The starting design is a helical minibinder of 77 residues, modelled against a nucleotidyltransferase. Every structure and binding effect described here comes from computation, and none from a laboratory measurement.

The target: MSRDYRLYLEDIQISCRKLLRYAENLDFDLFASDEVFHDAVVYNLVVLGEAAKQVPPHIRKRYPEVQWRKIAGLRDISVHRYFSLDEEIIWDILQNEVRPLLDKLDQIMDEEEND

The starting design: MTDEELSKKLQKIARYGMKAGEDVDDVLNRIAGQMSPKARKRFIELMEEAKKEASDTEDLMWDMILTIDRVFQEAAQ

A model of the two together, with the target as the first chain:
């Protein structure tokens, strides 16, 4: 049981690392105009949200510094180009939210491994 | 204005309004007022549930943004 939720935490970490790698090679104009980059980013945000939704409630309560509900809500982003989130909003997530989340997850995983 | 363009405009109203510290109900009314009657009813229903669960104004801002996207997606089906 406890090992299964660690797989979801790892999925969150993996998606965060992919998103950070994409952000290092993008500017806003390229992200907003290139369908391939846009879709890759949105896909990884949705995967991130799905993984967060799978984390058990007792783990979410144990680490309230993570905004679990906000992250899980990313699962509901429309993946269709025409009904997606505004590109400035997605860009803001990439620039300001992903790194802090990864840092928190790295700390959580370190704590869970030492149990 | 297309439905996609309207959806993204309303998402920006939510983001900028909430970041500027505007009253939540004023922002919600400004957004809902631009929706069709069916979409407005759906948006209000979903946001009433979101208000019960949001822990702070940033959380609620995100609920607004995602709910706008959802309502327009449902209307397109």
């Amino acid at each position: 049981m406890s090992r299964d939720y660690r797989l979801y935490l790892e999925d969150i970490q993996i998606s965060c690392r992919k998103l950070l790698r994409y952000a290092e090679n993008l500017d806003f104009d390229l992200f907003a105009s290139d369908e391939v980059f846009h879709d890759a980013v949105v896909y990884n945000l949705v995967v991130l949200g799905e993984a967060a939704k799978q984390v058990p409630p007792h783990i979410r309560k144990r680490y309230p510094e993570v905004q679990w509900r906000k992250i899980a809500g990313l699962r509901d982003i429309s993946v269709h180009r025409y009904f997606s989130l505004d590109e400035e909003i997605i860009w803001d997530i990439l620039q300001n939210e992903v790194r802090p989340l990864l840092d928190k997850l790295d700390q959580i995983m370190d704590e869970e491994e030492n149990d | 204005m297309t439905d996609e363009e309207l959806s993204k405009k309303l998402q920006k109203i939510a983001r900028y309004g909430m970041k500027a510290g505007e009253d939540v109900d004023d922002v919600l009314n400004r957004i809902a007022g631009q929706m069709s009657p069916k979409a407005r009813k759906r948006f209000i229903e979903l946001m009433e549930e979101a208000k019960k669960e949001a822990s702070d104004t940033e959380d609620l801002m995100w609920d607004m943004i995602l709910t706008i996207d959802r309502v327009f997606q449902e209307a397109a089906q």

The binder rests mainly on its helices 1 and 4. In helix 1, K8, K12 and R15 form salt bridges with the target's E87, D86 and D92. In helix 4, W62 lies against target K70, I89 and I93, while D59 and D63 pair with target R69. Each design is compared with the baseline, the best so far, which begins as this one.

Does D69L, in helix 4, make the binder hold more tightly or more loosely? More loosely, by prediction. The aspartate hydrogen-bonds to target S78, including its backbone, and rests against target L85. Leucine cannot make those bonds, a plausible cost, although the design has no reliable pose in which to check.

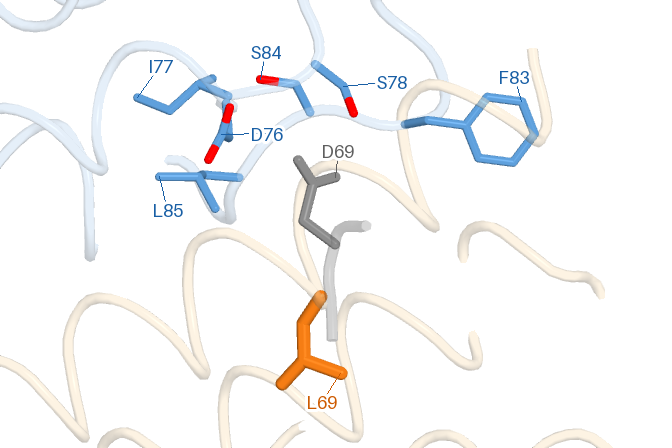
D69L is laid onto the baseline pose, with the old side chain gray, the new one orange and target residues, including S78 and L85, blue. Each close-up shows one of several predicted models, with close polar atoms joined by dashes; the text counts only contacts that most of the models share.

Would E4F+Q11K, both in helix 1, hurt the binder's grip? Yes, it is predicted to weaken binding. In the baseline, E4 touches target Y82, and Q11 lies against target L85 while hydrogen-bonding to the backbone of target D86. Lysine may replace that amide poorly, but the new pose is uncertain and either mutation could be responsible.

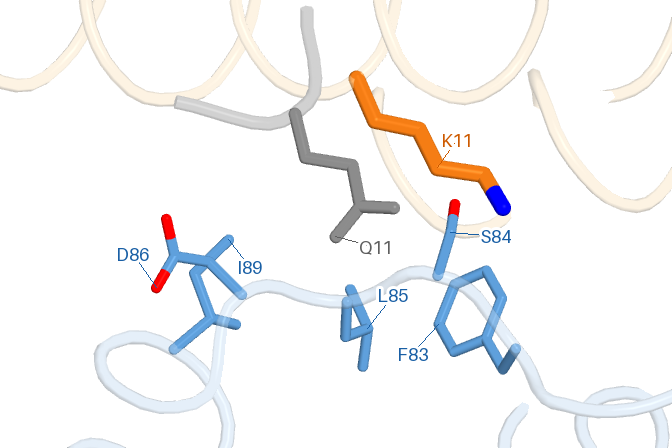
Q11K is shown beside target S84, L85 and D86.

Would you expect D69L+Q73R to help the binder engage? No, it is expected to hinder engagement. Both original helix 4 residues hydrogen-bond to target S78. Where the replacements sit is unclear, but arginine apparently does not make up for the lost aspartate.

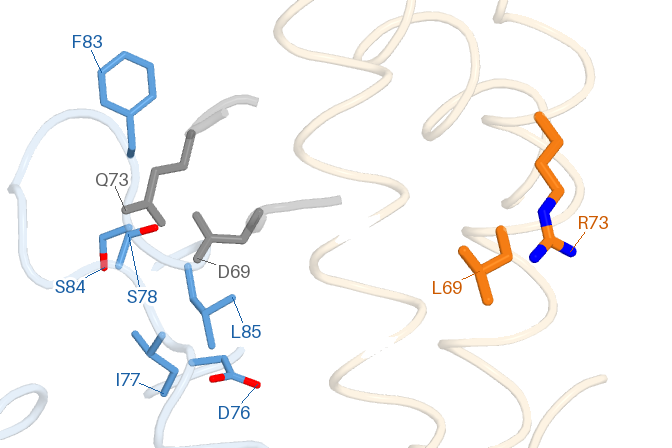
D69L+Q73R is laid onto the baseline pose near target I77, S78 and F83.

If the baseline acquires D59E, which way does binding move? Upward, the prediction says. This helix 4 residue keeps its salt bridge to target R69 and now also lies against that arginine. Glutamate carries the same charge with one more methylene, and the added reach probably allows a closer fit. D59E joins the baseline.

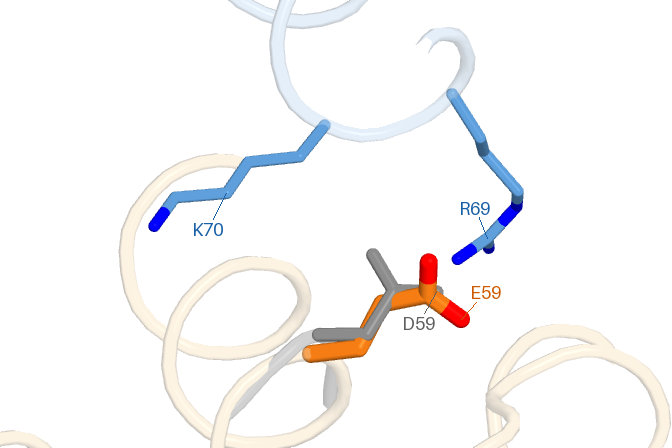
D59E is shown with target R69 and K70.

Is binding tighter or looser with K8A+F72I? It is predicted to be far looser. K8 in helix 1 leans on target D86 and pairs with target E87, while F72 in helix 4 meets target F83. The mutations remove a charge and an aromatic ring together, and with no dependable pose we cannot divide the blame.

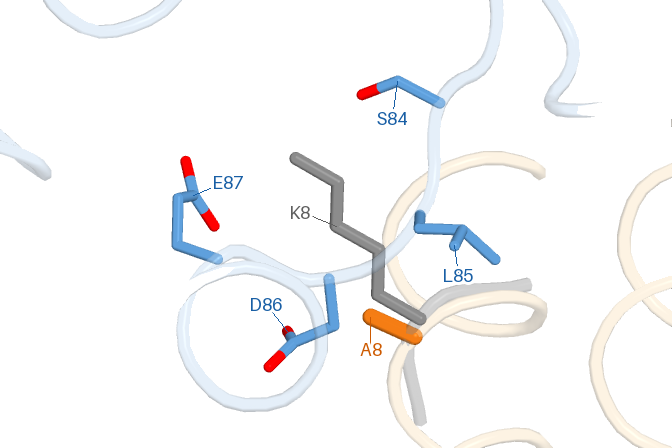
K8A is shown near target D86 and E87.

Would L66F+D69L, both in helix 4, cost the binder any grip? No, the modelled grip improves, and both mutations are carried forward. L66 touches only target G73, whereas F66 spreads across target K70, G73, L74 and I77. L69 settles against target I77, F83, S84 and L85. The hydrogen bonds from binder D69 and Q73 to target S78 disappear, and binder S7 gains contact with target F83.

Recall that D69L alone does worse in the starting design. The larger ring may complete a nonpolar surface that repays the lost hydrogen bonds. That is an inference, since we have no L66F on its own and D59E is now present too.

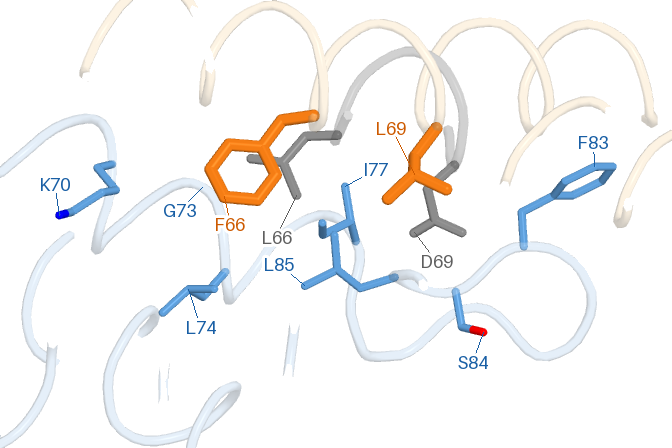
L66F+D69L is shown against target K70, G73, L74, I77, F83 and L85.

Should W62E help the binder engage? No, it is predicted to hinder engagement badly. The helix 4 tryptophan covers target K70, I89 and I93. Glutamate keeps only the lysine contact and brings a negative charge close to target E97, while binder Q73 loses touch with target H80. Lost hydrophobic cover and charge repulsion probably both contribute.

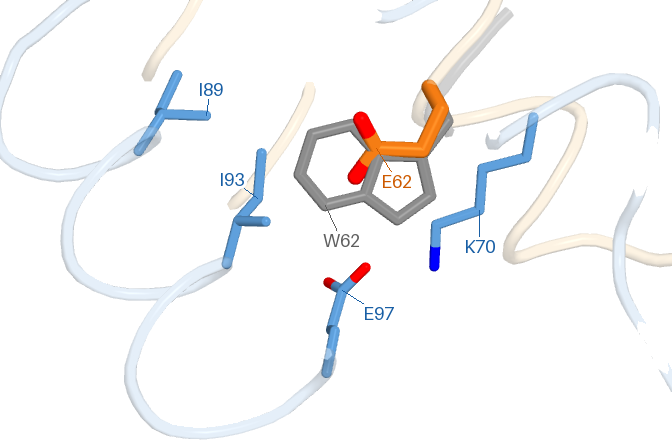
W62E is shown with target K70, I89, I93 and E97.

Suppose helix 4 takes on D63F+L69Q: where does binding go? Sharply downward, as computed, with no trustworthy pose. D63F removes a salt bridge to target R69, and L69Q puts a polar amide where leucine meets target I77, F83 and L85. Either could be costly.

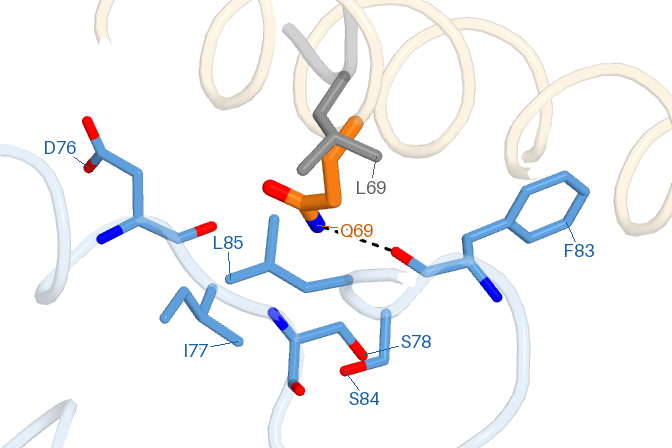
L69Q is shown among target I77, F83, S84 and L85.

Does E53L, in helix 3, tighten or loosen the hold? It loosens the predicted hold greatly. In this baseline E53 only grazes target R69, and the leucine cannot be placed with confidence. Negative charge near that arginine may matter, but the contacts do not explain so large a loss.

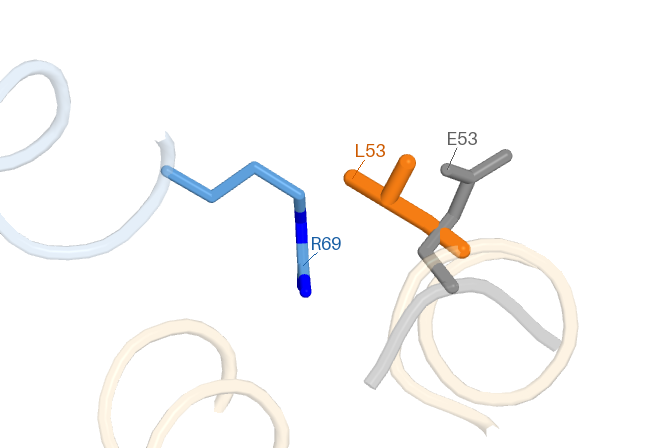
E53L is laid onto the baseline pose beside target R69.

Would A50E, also in helix 3, hurt the grip? Yes, it is expected to weaken binding severely. The alanine just brushes target R69, and no clear pose emerges for the glutamate. Perhaps the longer side chain lacks room. A nearby arginine is evidently no guarantee that an acid will help.

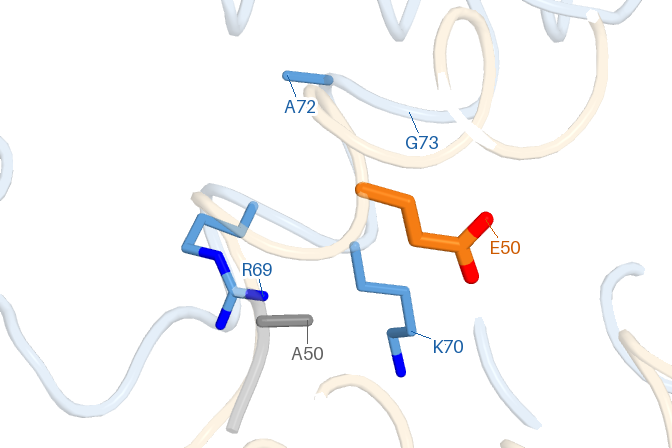
A50E is laid onto the baseline pose near target R69, K70, A72 and G73.

Would you expect L69I+Q73G to help? Yes, it should, according to the prediction, and both helix 4 mutations enter the baseline. Isoleucine keeps the contacts with target F83, S84 and L85 but gives up target I77. Where Q73 rests on target H80, glycine only skims that histidine and target F83. The contacts do not explain the gain, though a differently branched side chain with a smaller neighbor might suit this target loop better.

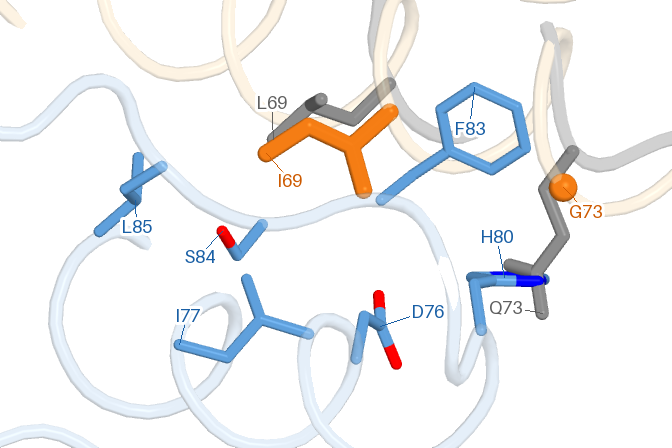
L69I+Q73G is shown with target I77, H80, F83, S84 and L85.

If E4R is added to helix 1, which way does binding move? Probably nowhere, as the computed result is about level. The glutamate makes only glancing contact with target Y82 and F83. Arginine hydrogen-bonds to the backbone of the former and lies against the latter, and binder E58 gains a salt bridge to target K70. New contacts need not bring a net benefit, and the baseline keeps E4.

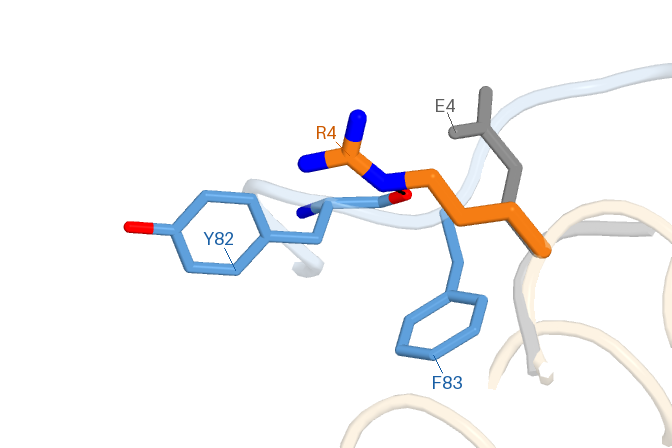
E4R is shown beside target Y82 and F83.

Does W62E+F66V bind more tightly or more loosely than the baseline? Far more loosely, by prediction. In helix 4, residue 62 loses target I89 and I93, and valine scarcely reaches target G73 and D76, leaving the surface that F66 covers. Salt bridges appear from binder R15, K19 and E58 to target E97, D92 and K70, but they seem a poor exchange for the aromatic packing.

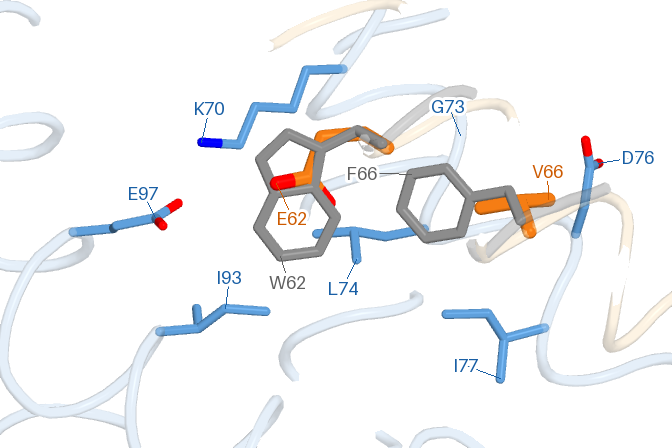
W62E+F66V is shown with target K70, G73, L74, I77 and I93.

Would Q11Y weaken the grip? Yes, the modelled loss is large. From helix 1, the glutamine hydrogen-bonds to the backbone of target S84 and D86 and lies against L85 between them. Tyrosine has no reliable pose, but its bulky ring is unlikely to reproduce the fit of a slim amide that both donates and accepts hydrogen bonds.

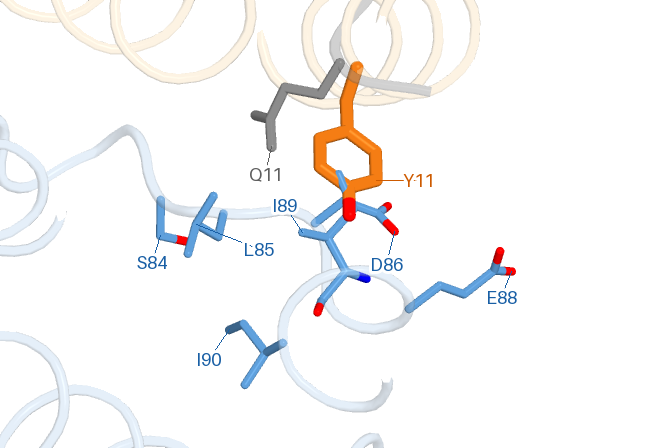
Q11Y is laid onto the baseline pose by target S84, L85 and D86.

Might E59W+E74T, both in helix 4, help engagement? No, it is predicted to do much worse, and its placement is unresolved. E59W removes a salt bridge to target R69, whereas E74 hardly meets target H80. That makes E59W the likelier cause, though neither mutation is tested alone.

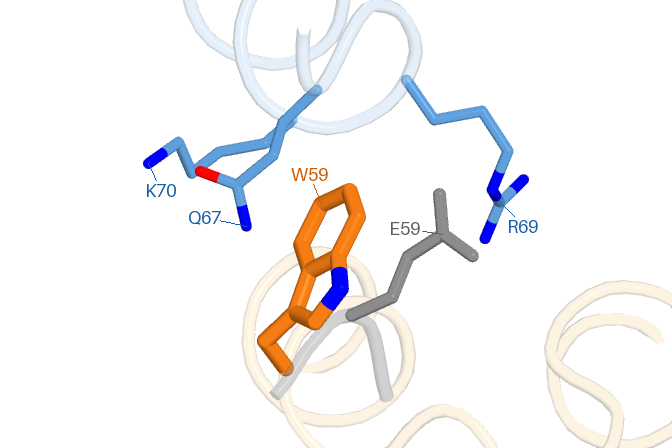
E59W is laid onto the baseline pose near target Q67, R69 and K70.

Imagine the baseline with K12D+R70A: does binding rise or fall? It falls steeply in the computation, leaving no convincing pose. K12 in helix 1 pairs with target D86, so aspartate would set acid against acid. Binder R70 in helix 4 only brushes target H80, but its removal may contribute too.

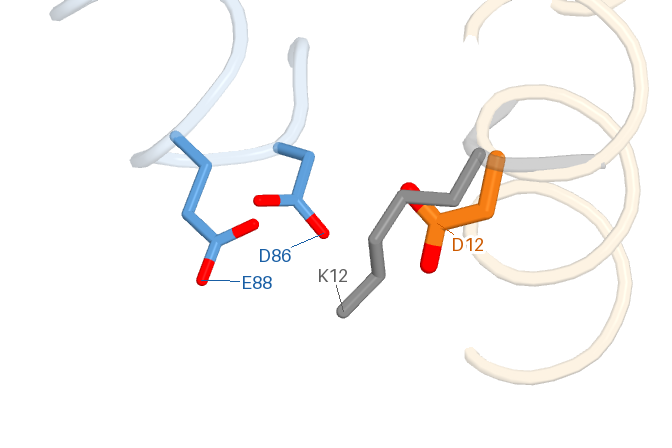
K12D is shown with target D86 and E88.

Is the hold tighter or looser with K8Q? Much looser, the prediction says. Glutamine still lies against target D86, but the salt bridge from helix 1 to target E87 is gone. Because this mutation stands alone and the packing survives, it points to the positive charge as what matters here.

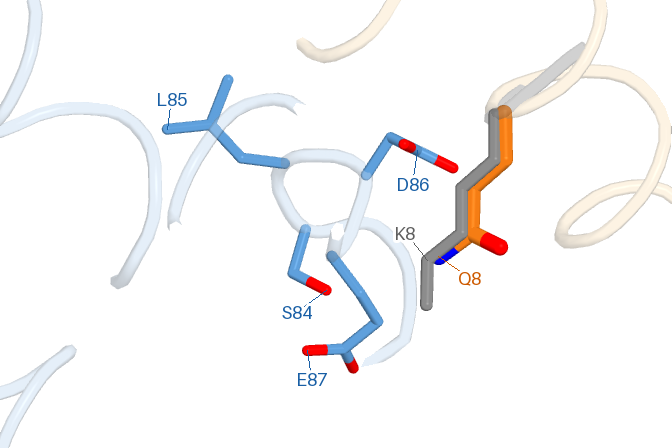
K8Q is shown beside target D86 and E87.

Would I69Y hurt the binder's grip? Yes, predicted binding drops a long way. The helix 4 isoleucine fits against target F83, S84 and L85. Tyrosine may be too large for that space, although its position is too uncertain to show a clash.

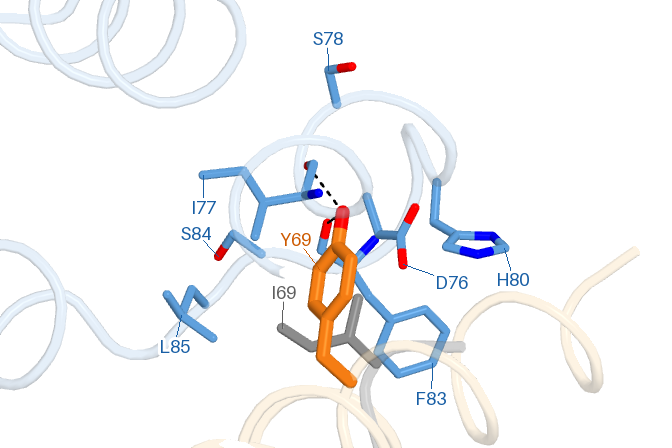
I69Y is shown among target I77, H80, F83, S84 and L85.

Would you expect R15F to help the binder engage? Yes, it is predicted to help, and it is kept. The helix 1 arginine touches target I89 and forms a salt bridge with target D92. Phenylalanine gives up the bridge and lies against both residues. Since binder W62 also meets target I89, the ring plausibly extends a hydrophobic patch worth more than the charge pair.

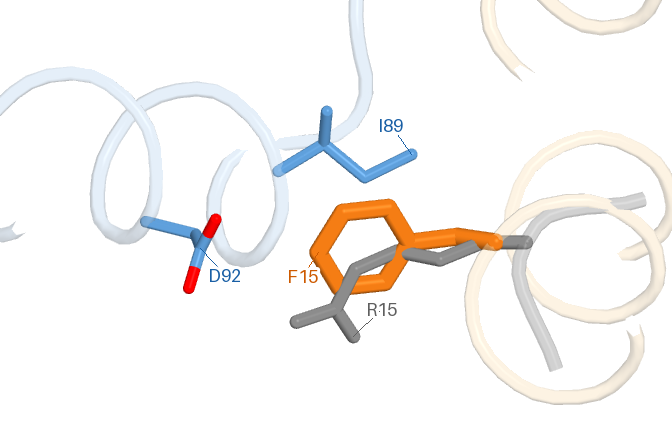
R15F is shown with target I89 and D92.

The best design overall is the start plus R15F+D59E+L66F+D69I+Q73G. It has a confidently modelled interface and is predicted to bind far better than the starting design.

Its sequence: MTDEELSKKLQKIAFYGMKAGEDVDDVLNRIAGQMSPKARKRFIELMEEAKKEASDTEELMWDMIFTIIRVFGEAAQ

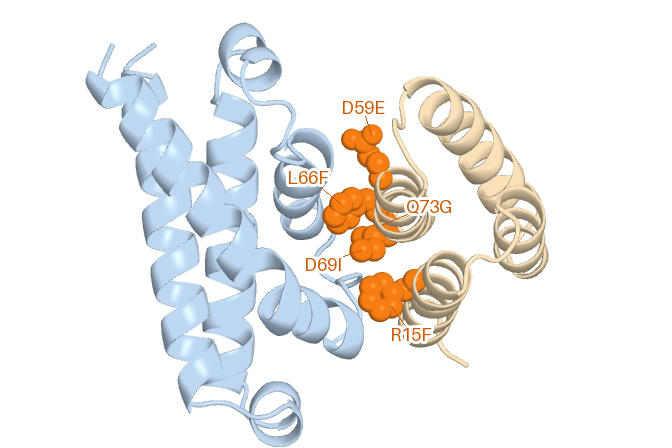
The whole final complex is shown with the target pale blue, the binder pale orange and the side chains that differ from the start as orange spheres.

So what does this target want from a binder? The predictions favor an aromatic center, with W62 over target K70, I89 and I93, F66 along the target helix from K70 to I77, and F15 against target I89 and D92. Alongside F66, they favor a medium-sized aliphatic residue at binder position 69, facing the target loop from F83 to L85, and the best combination seen is isoleucine there with glycine at 73.

Around that center they favor matched polar groups: lysines at binder positions 8 and 12 for the target's acidic D86, E87 and E88, glutamine at 11 for the target loop's backbone, and the acids E59 and D63 for target R69. They disfavor stripping away the central aromatics, removing those complementary charges, putting tyrosine at 11 or 69, and introducing A50E or E53L in helix 3, however slight the contacts there appear.